# A nanobody against a bacterial nucleotidyltransferase

Target sequence: MADTIVLGINLAPLQSAFKKFEQFRLHILDEQDRAGAIQAFEFCFELSWKTIKRILFQKGIDVRSPRDAFREAAANELIRDPKIWFQFIEKRNLTSHTYQEATALEIEKIFPLFSAEITHLLQQLIALHE

Starting nanobody: QVQLQESGGGLVQPGGSLRLSCAASGLTSSIAVMGWFRQAPGKEREFVAMIQTVVGVTDYADSVKGRFTISRDNGKNTVYLQMDSLKPEDTAVYYCAASSGTDLRRGPRSPNVSWGQGTQVTVSS

The site on this nucleotidyltransferase is almost entirely helical. The binder's CDR2 lies against target Phe18, Lys19, Glu22, Gln23, Leu26, Leu122 and Gln123, while CDR1 touches target Thr119 and CDR3 forms a salt bridge with target Arg25. Numbering runs sequentially along each chain, with no antibody scheme, and every substitution is in the binder. Nothing here is measured: structures and outcomes alike are computed predictions.

## CDR2 and CDR3 along target residues 19 to 27

With Val57Pro in place, predicted binding falls steeply relative to the starting design. Valine rests against target Lys19, Glu22 and Gln23, whereas the proline mutant has no reliable docked position. Proline restricts the backbone and removes its amide hydrogen, which may distort CDR2.

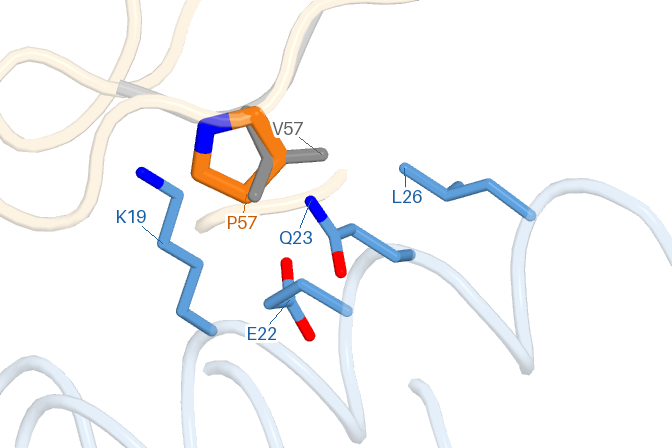
Val57Pro laid onto the earlier pose, with the old side chain gray, the new one orange, and target Lys19, Glu22, Gln23 and Leu26 blue. Throughout, dashed lines are the polar contacts of just the one model drawn; the text goes by what most predictions agree on, which may be fewer bonds.

Upon Asp59Asn and Thr102Ser, the complex is predicted to form more readily, and this mutant becomes the running best. Binder position 59 trades packing on target Leu26 for a hydrogen bond to His27. Thr102 has no consistent contact, but Ser102 hydrogen-bonds to target Arg25 through both backbone and side chain, bonds to the Pro112 backbone and touches Ser115. Binder Val55 also reaches target Gln15. Losing a methyl group may let the hydroxyl settle closer, though neither substitution is tested alone.

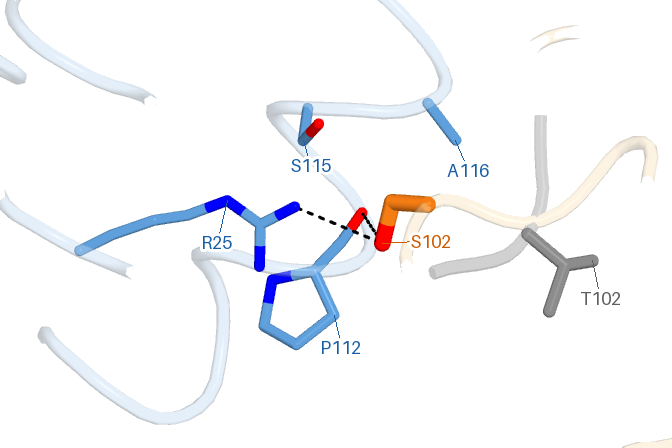
Thr102Ser with target Arg25, Pro112, Ser115 and Ala116.

Asn59Ile and Asp103Trp together yield a looser predicted binder than the running best. Ile59 packs on target Leu26 but cannot keep the hydrogen bond to His27. Binder Asp103 has no stable contact by this stage, and tryptophan merely grazes target Arg25 and Leu26. Meanwhile, binder Met50 loses Leu26, and Ser102 loses the bonds from its backbone to Arg25 and to the backbone of Pro112. The added bulk seems to disturb its neighbors.

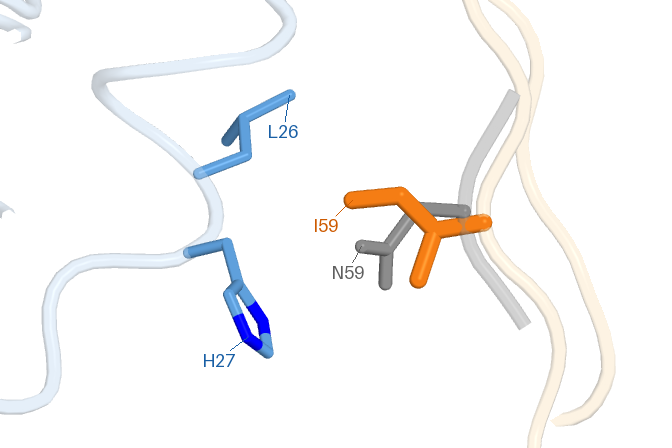
Asn59Ile with target Leu26 and His27.

## CDR1 and its neighboring loops

With Ala32Met and Asp103Trp in place, the target is predicted to be engaged far worse than by the running best. Binder Ala32 sits on target Thr119, and the mutant cannot be placed with confidence. Methionine may be too long for that space, but the tryptophan could also be responsible.

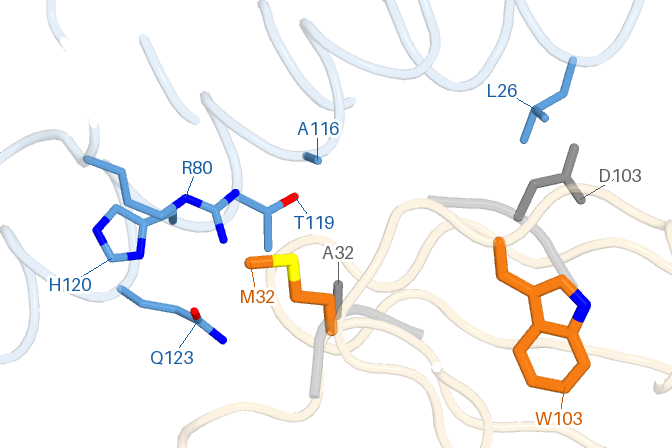
Ala32Met and Asp103Trp with target residues including Leu26, Ala116, Thr119 and Gln123.

The combination of Ser29Gln, Ile31Gln, Val55Phe and Arg105Trp is predicted to be strongly destabilizing for binding. In the running best, binder Ser29 brushes target Gln123, and the Ile31 backbone hydrogen-bonds to that same residue. Val55 packs against target Met1, Gln15, Phe18 and Lys19, and Arg105 bonds to the Leu26 backbone. No credible pose remains, and with all three loops altered, the cause cannot be singled out.

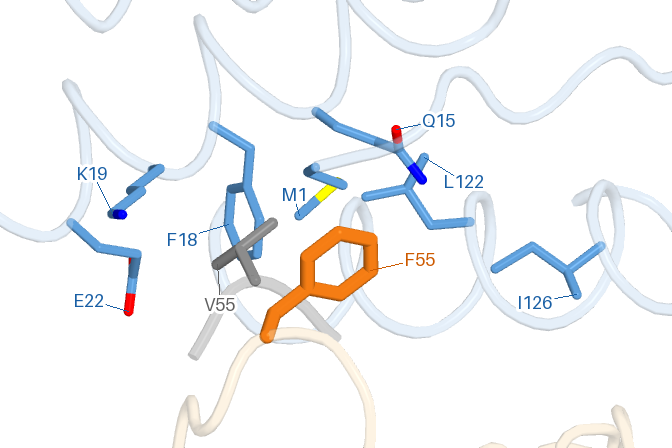
Val55Phe with target residues including Met1, Gln15, Phe18 and Lys19.

With Ser29His, predicted affinity stays about where it was, and the running best is unchanged. A glancing contact with target Gln123 becomes a hydrogen bond from the binder's backbone. Since that bond does not use the histidine ring, the side chain probably matters little here.

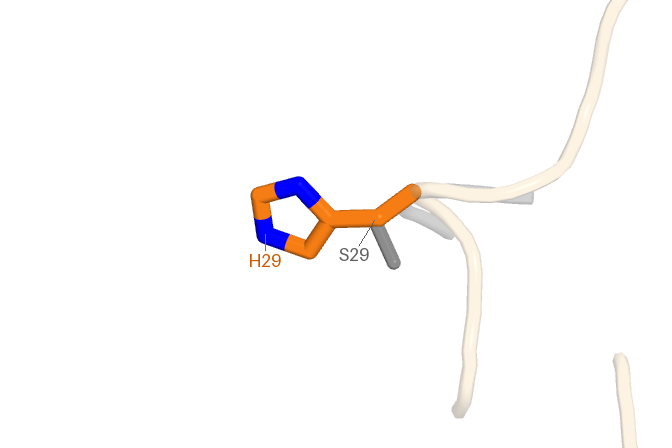
Ser29His, with no target residue near enough to be drawn.

## CDR2 between target Phe18 and Thr119

With Val55Leu in place, predicted binding falls sharply. Valine's packing on target Met1, Gln15, Phe18 and Lys19 gives way to an uncertain pose. Both side chains are hydrophobic, so shape is the likelier explanation: valine branches at the beta carbon, next to the backbone, while leucine branches farther out.

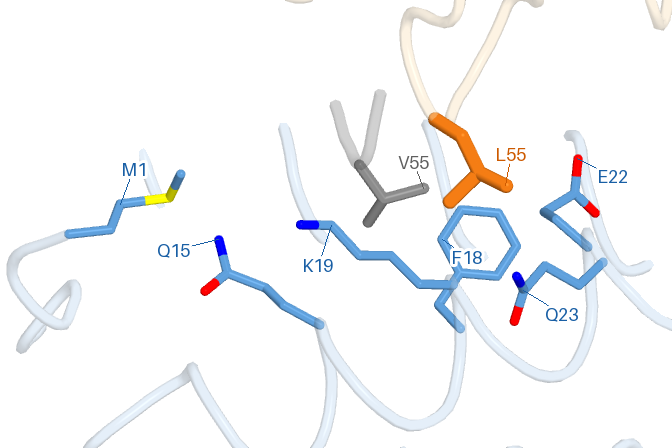
Val55Leu with target residues including Met1, Gln15, Phe18 and Lys19.

Upon Gln52Asn, the modelled complex forms more readily, giving a new running best. Binder Gln52, which bonds to target Glu22 in the starting design, by now hydrogen-bonds to Thr119, and asparagine keeps that bond. The gains are next door: binder Thr53 bonds to target Gln123, and Val54 packs on Thr119. An amide shorter by one methylene plausibly lets the loop draw closer.

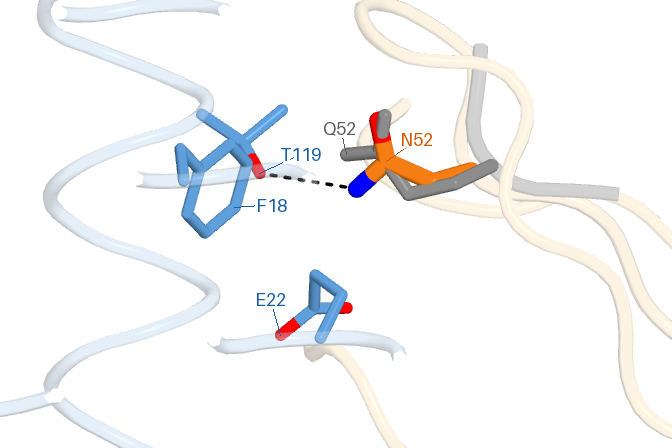
Gln52Asn with target Phe18, Glu22 and Thr119.

Ser29Thr, Thr53His, Val57Leu and Ser102Asp, applied together, yield a much looser predicted binder, with no dependable pose. Ser29 only skims target Gln123, but the other sites contribute more. Thr53 bonds to Gln123, Val57 packs on Lys19, Glu22 and Gln23, and Ser102 bonds to Arg25 and Pro112. Larger side chains could crowd any of these contacts.

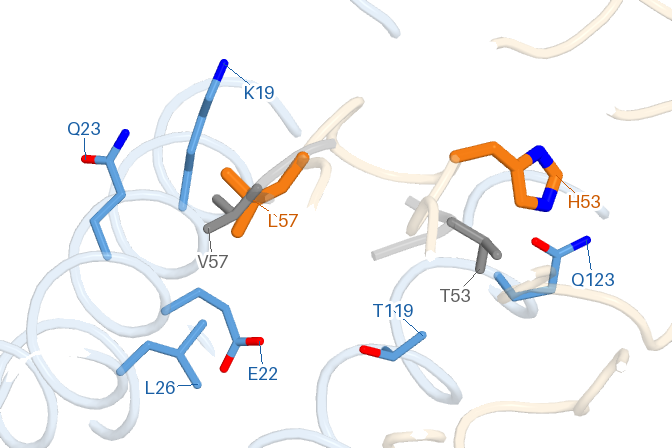
Val57Leu and Thr53His with target residues including Lys19, Glu22, Gln23 and Gln123.

With Ala32Asn and Val55Gln in place, predicted engagement is far worse than for the running best, and the docking becomes uncertain. Binder Ala32 packs on target Thr119, and Val55 on Gln15, Phe18 and Lys19. Both are small and nonpolar, and larger amides may fit poorly or be buried without hydrogen-bonding partners.

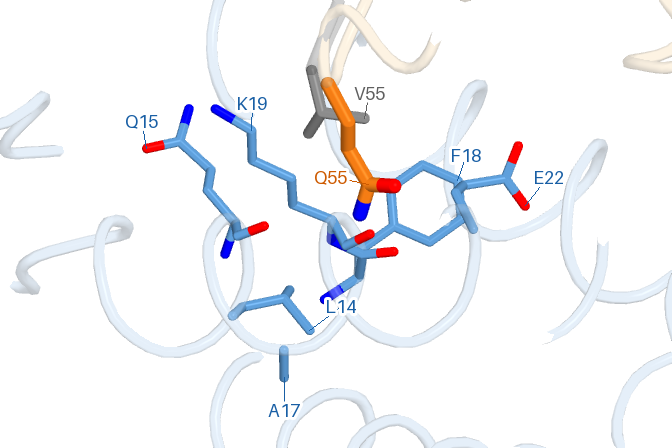
Val55Gln laid onto the earlier pose, with target residues including Gln15, Phe18 and Lys19.

Val57Asn is predicted to be destabilizing for binding. Asparagine still touches target Lys19 and Glu22 and adds a hydrogen bond to the Lys19 backbone, but loses Gln23. These target residues have polar tips on hydrocarbon stems, and valine's nonpolar packing against them appears to be worth more than the new bond.

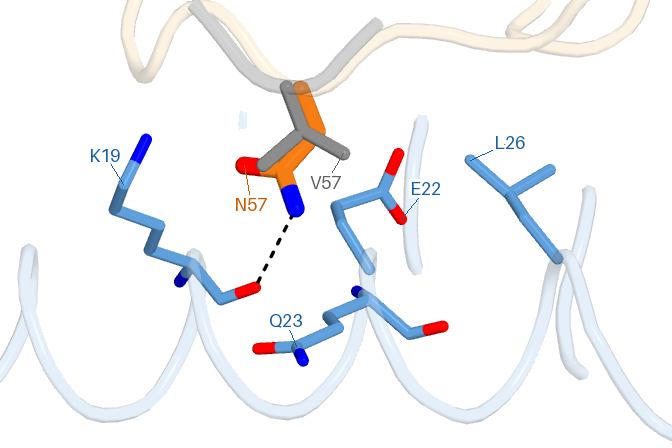
Val57Asn with target Lys19, Glu22, Gln23 and Leu26.

## CDR3 and CDR2 around target Arg25 and Leu26

With Asn52Leu, Val54Thr, Ser102Arg and Arg105Lys, predicted affinity falls a long way, leaving no trustworthy pose. Leucine cannot make the Asn52 bond to target Thr119, and threonine adds polarity where Val54 packs on Thr119, Leu122 and Gln123. Arginine at 102 replaces a small bonding partner of target Arg25 with a large like charge. Binder Arg105 bonds to the Leu26 backbone and already lies near Arg25, and lysine retains its charge. Any of these could contribute.

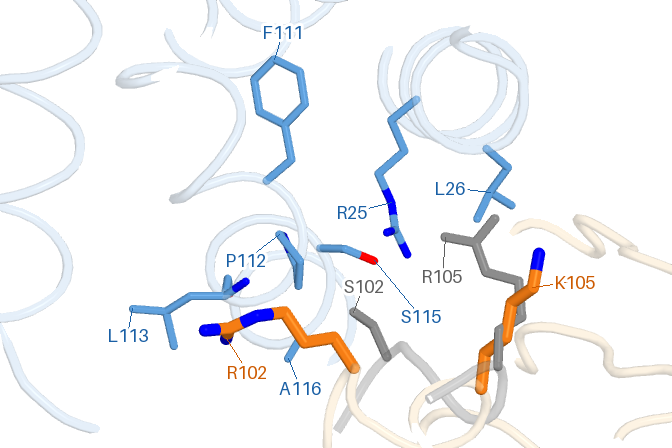
Ser102Arg and Arg105Lys laid onto the earlier pose, with target residues including Arg25, Leu26, Pro112 and Ser115.

With Asn59Gln in place, predicted binding falls. Binder Asn59 now only brushes target Leu26 and His27, while glutamine packs on Leu26 and hydrogen-bonds to its backbone. The contacts look better, so they do not explain the loss.

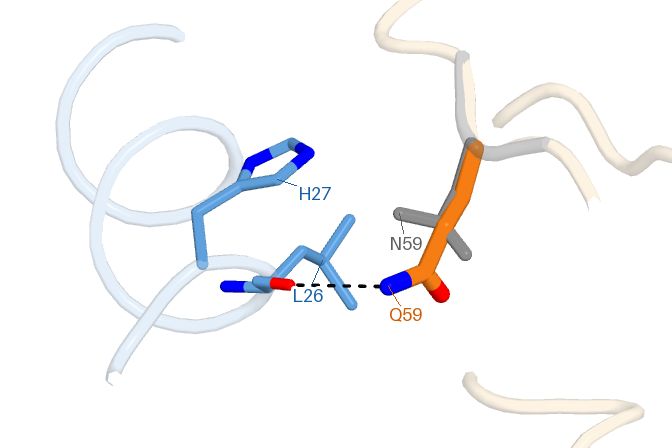
Asn59Gln with target Leu26 and His27.

Upon Val55Ile, Ser99Asp, Gly101Ala and Arg106Lys, the complex is expected to form more readily, and this mutant becomes the running best. Ile55 keeps valine's beta branch and its packing on target Phe18 and Lys19, exchanging Gln15 for Glu22. Gly101 grazes target Ala116, and alanine extends that light touch to Pro112 and Leu113. Positions 99 and 106 have no lasting contact before or after.

The rest of CDR3 adjusts. Ser102 swaps its bond to the target Pro112 backbone for one to Ser115, Asp103 packs on Pro112, and Arg105 packs on Leu26 and no longer sits close to the like charge of Arg25. No single substitution can take the credit.

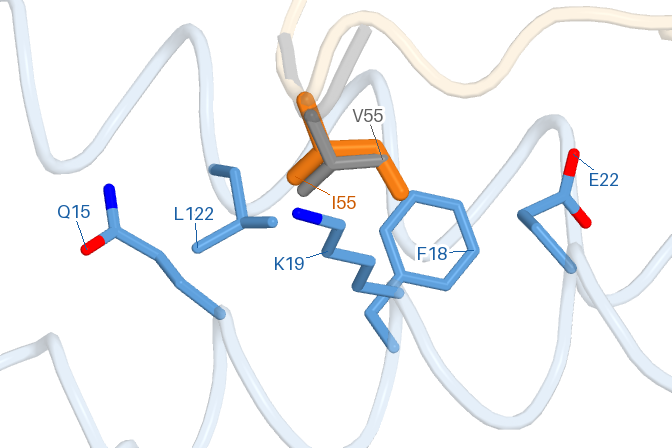
Val55Ile with target Gln15, Phe18, Lys19, Glu22 and Leu122.

## Positions within the CDR3 and CDR2 loops

Gly107Asn yields a tighter predicted binder and is carried forward as the running best. Neither residue makes a steady contact with the target, and binder Arg105 loses both its hydrogen bond and its packing at target Leu26. The contacts do not account for the gain, though replacing a flexible glycine might steady CDR3.

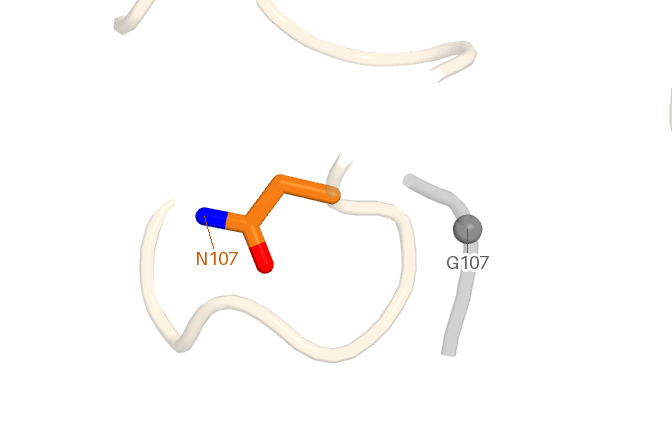
Gly107Asn, with the old binder laid onto the new pose and no target residue near enough to be drawn.

With Asn52Trp in place, the target is predicted to be engaged far worse than by the running best. The small amide that bonds to target Thr119 becomes a bulky indole, and no convincing pose is found. This fits the inference that position 52 has little room.

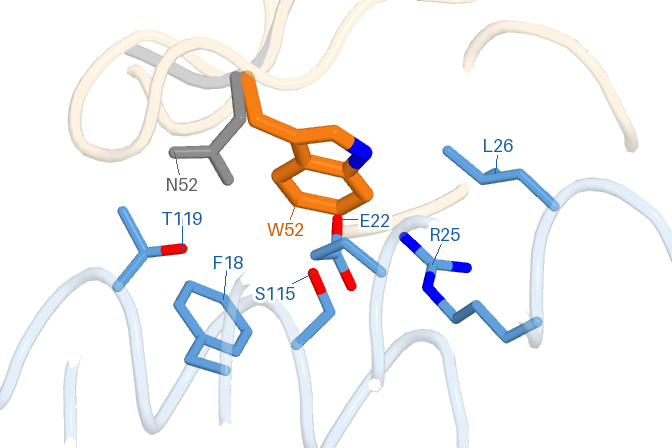
Asn52Trp laid onto the earlier pose, with target residues including Phe18, Glu22, Ser115 and Thr119.

## The whole interface

The best design overall is the Gly107Asn mutant, which also carries Gln52Asn, Val55Ile, Asp59Asn, Ser99Asp, Gly101Ala, Thr102Ser and Arg106Lys. It is predicted to bind far better than the starting nanobody, with a confidently modelled interface.

Its sequence: QVQLQESGGGLVQPGGSLRLSCAASGLTSSIAVMGWFRQAPGKEREFVAMINTVIGVTNYADSVKGRFTISRDNGKNTVYLQMDSLKPEDTAVYYCAADSASDLRKNPRSPNVSWGQGTQVTVSS

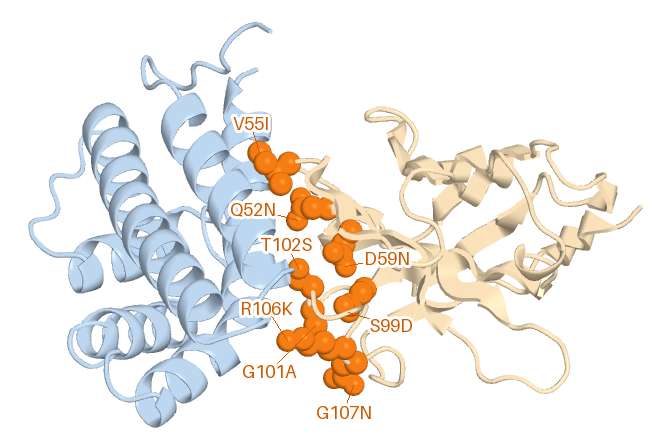
The whole final complex, with the target pale blue, the binder pale orange and side chains that differ from the start as orange spheres.

The predictions favor a compact, nonpolar CDR2 surface: Val54 on target Thr119, Leu122 and Gln123, beta-branched isoleucine or valine at 55 on Gln15, Phe18 and Lys19, and Val57 on Lys19, Glu22 and Gln23. Binder Ala32 adds packing on target Thr119, and Met50 and Asn59 cover Leu26.

They also favor short polar side chains, with binder Asn52 bonding to target Thr119 and Ser102 to Arg25 and Ser115. In the best design, binder Asp103 rests on target Pro112 and Lys106 forms a salt bridge with Glu108, although neither contact is tested alone. Asparagine is preferred to glycine at 107.

The substitutions to avoid, by these predictions, are glutamine or tryptophan at 52, leucine at 55, proline or asparagine at 57, and glutamine at 59. Larger residues at 32, 102 and 103 are suspect, but appear only in combinations. On this target, a close fit seems to count for more than added bulk or an extra hydrogen bond.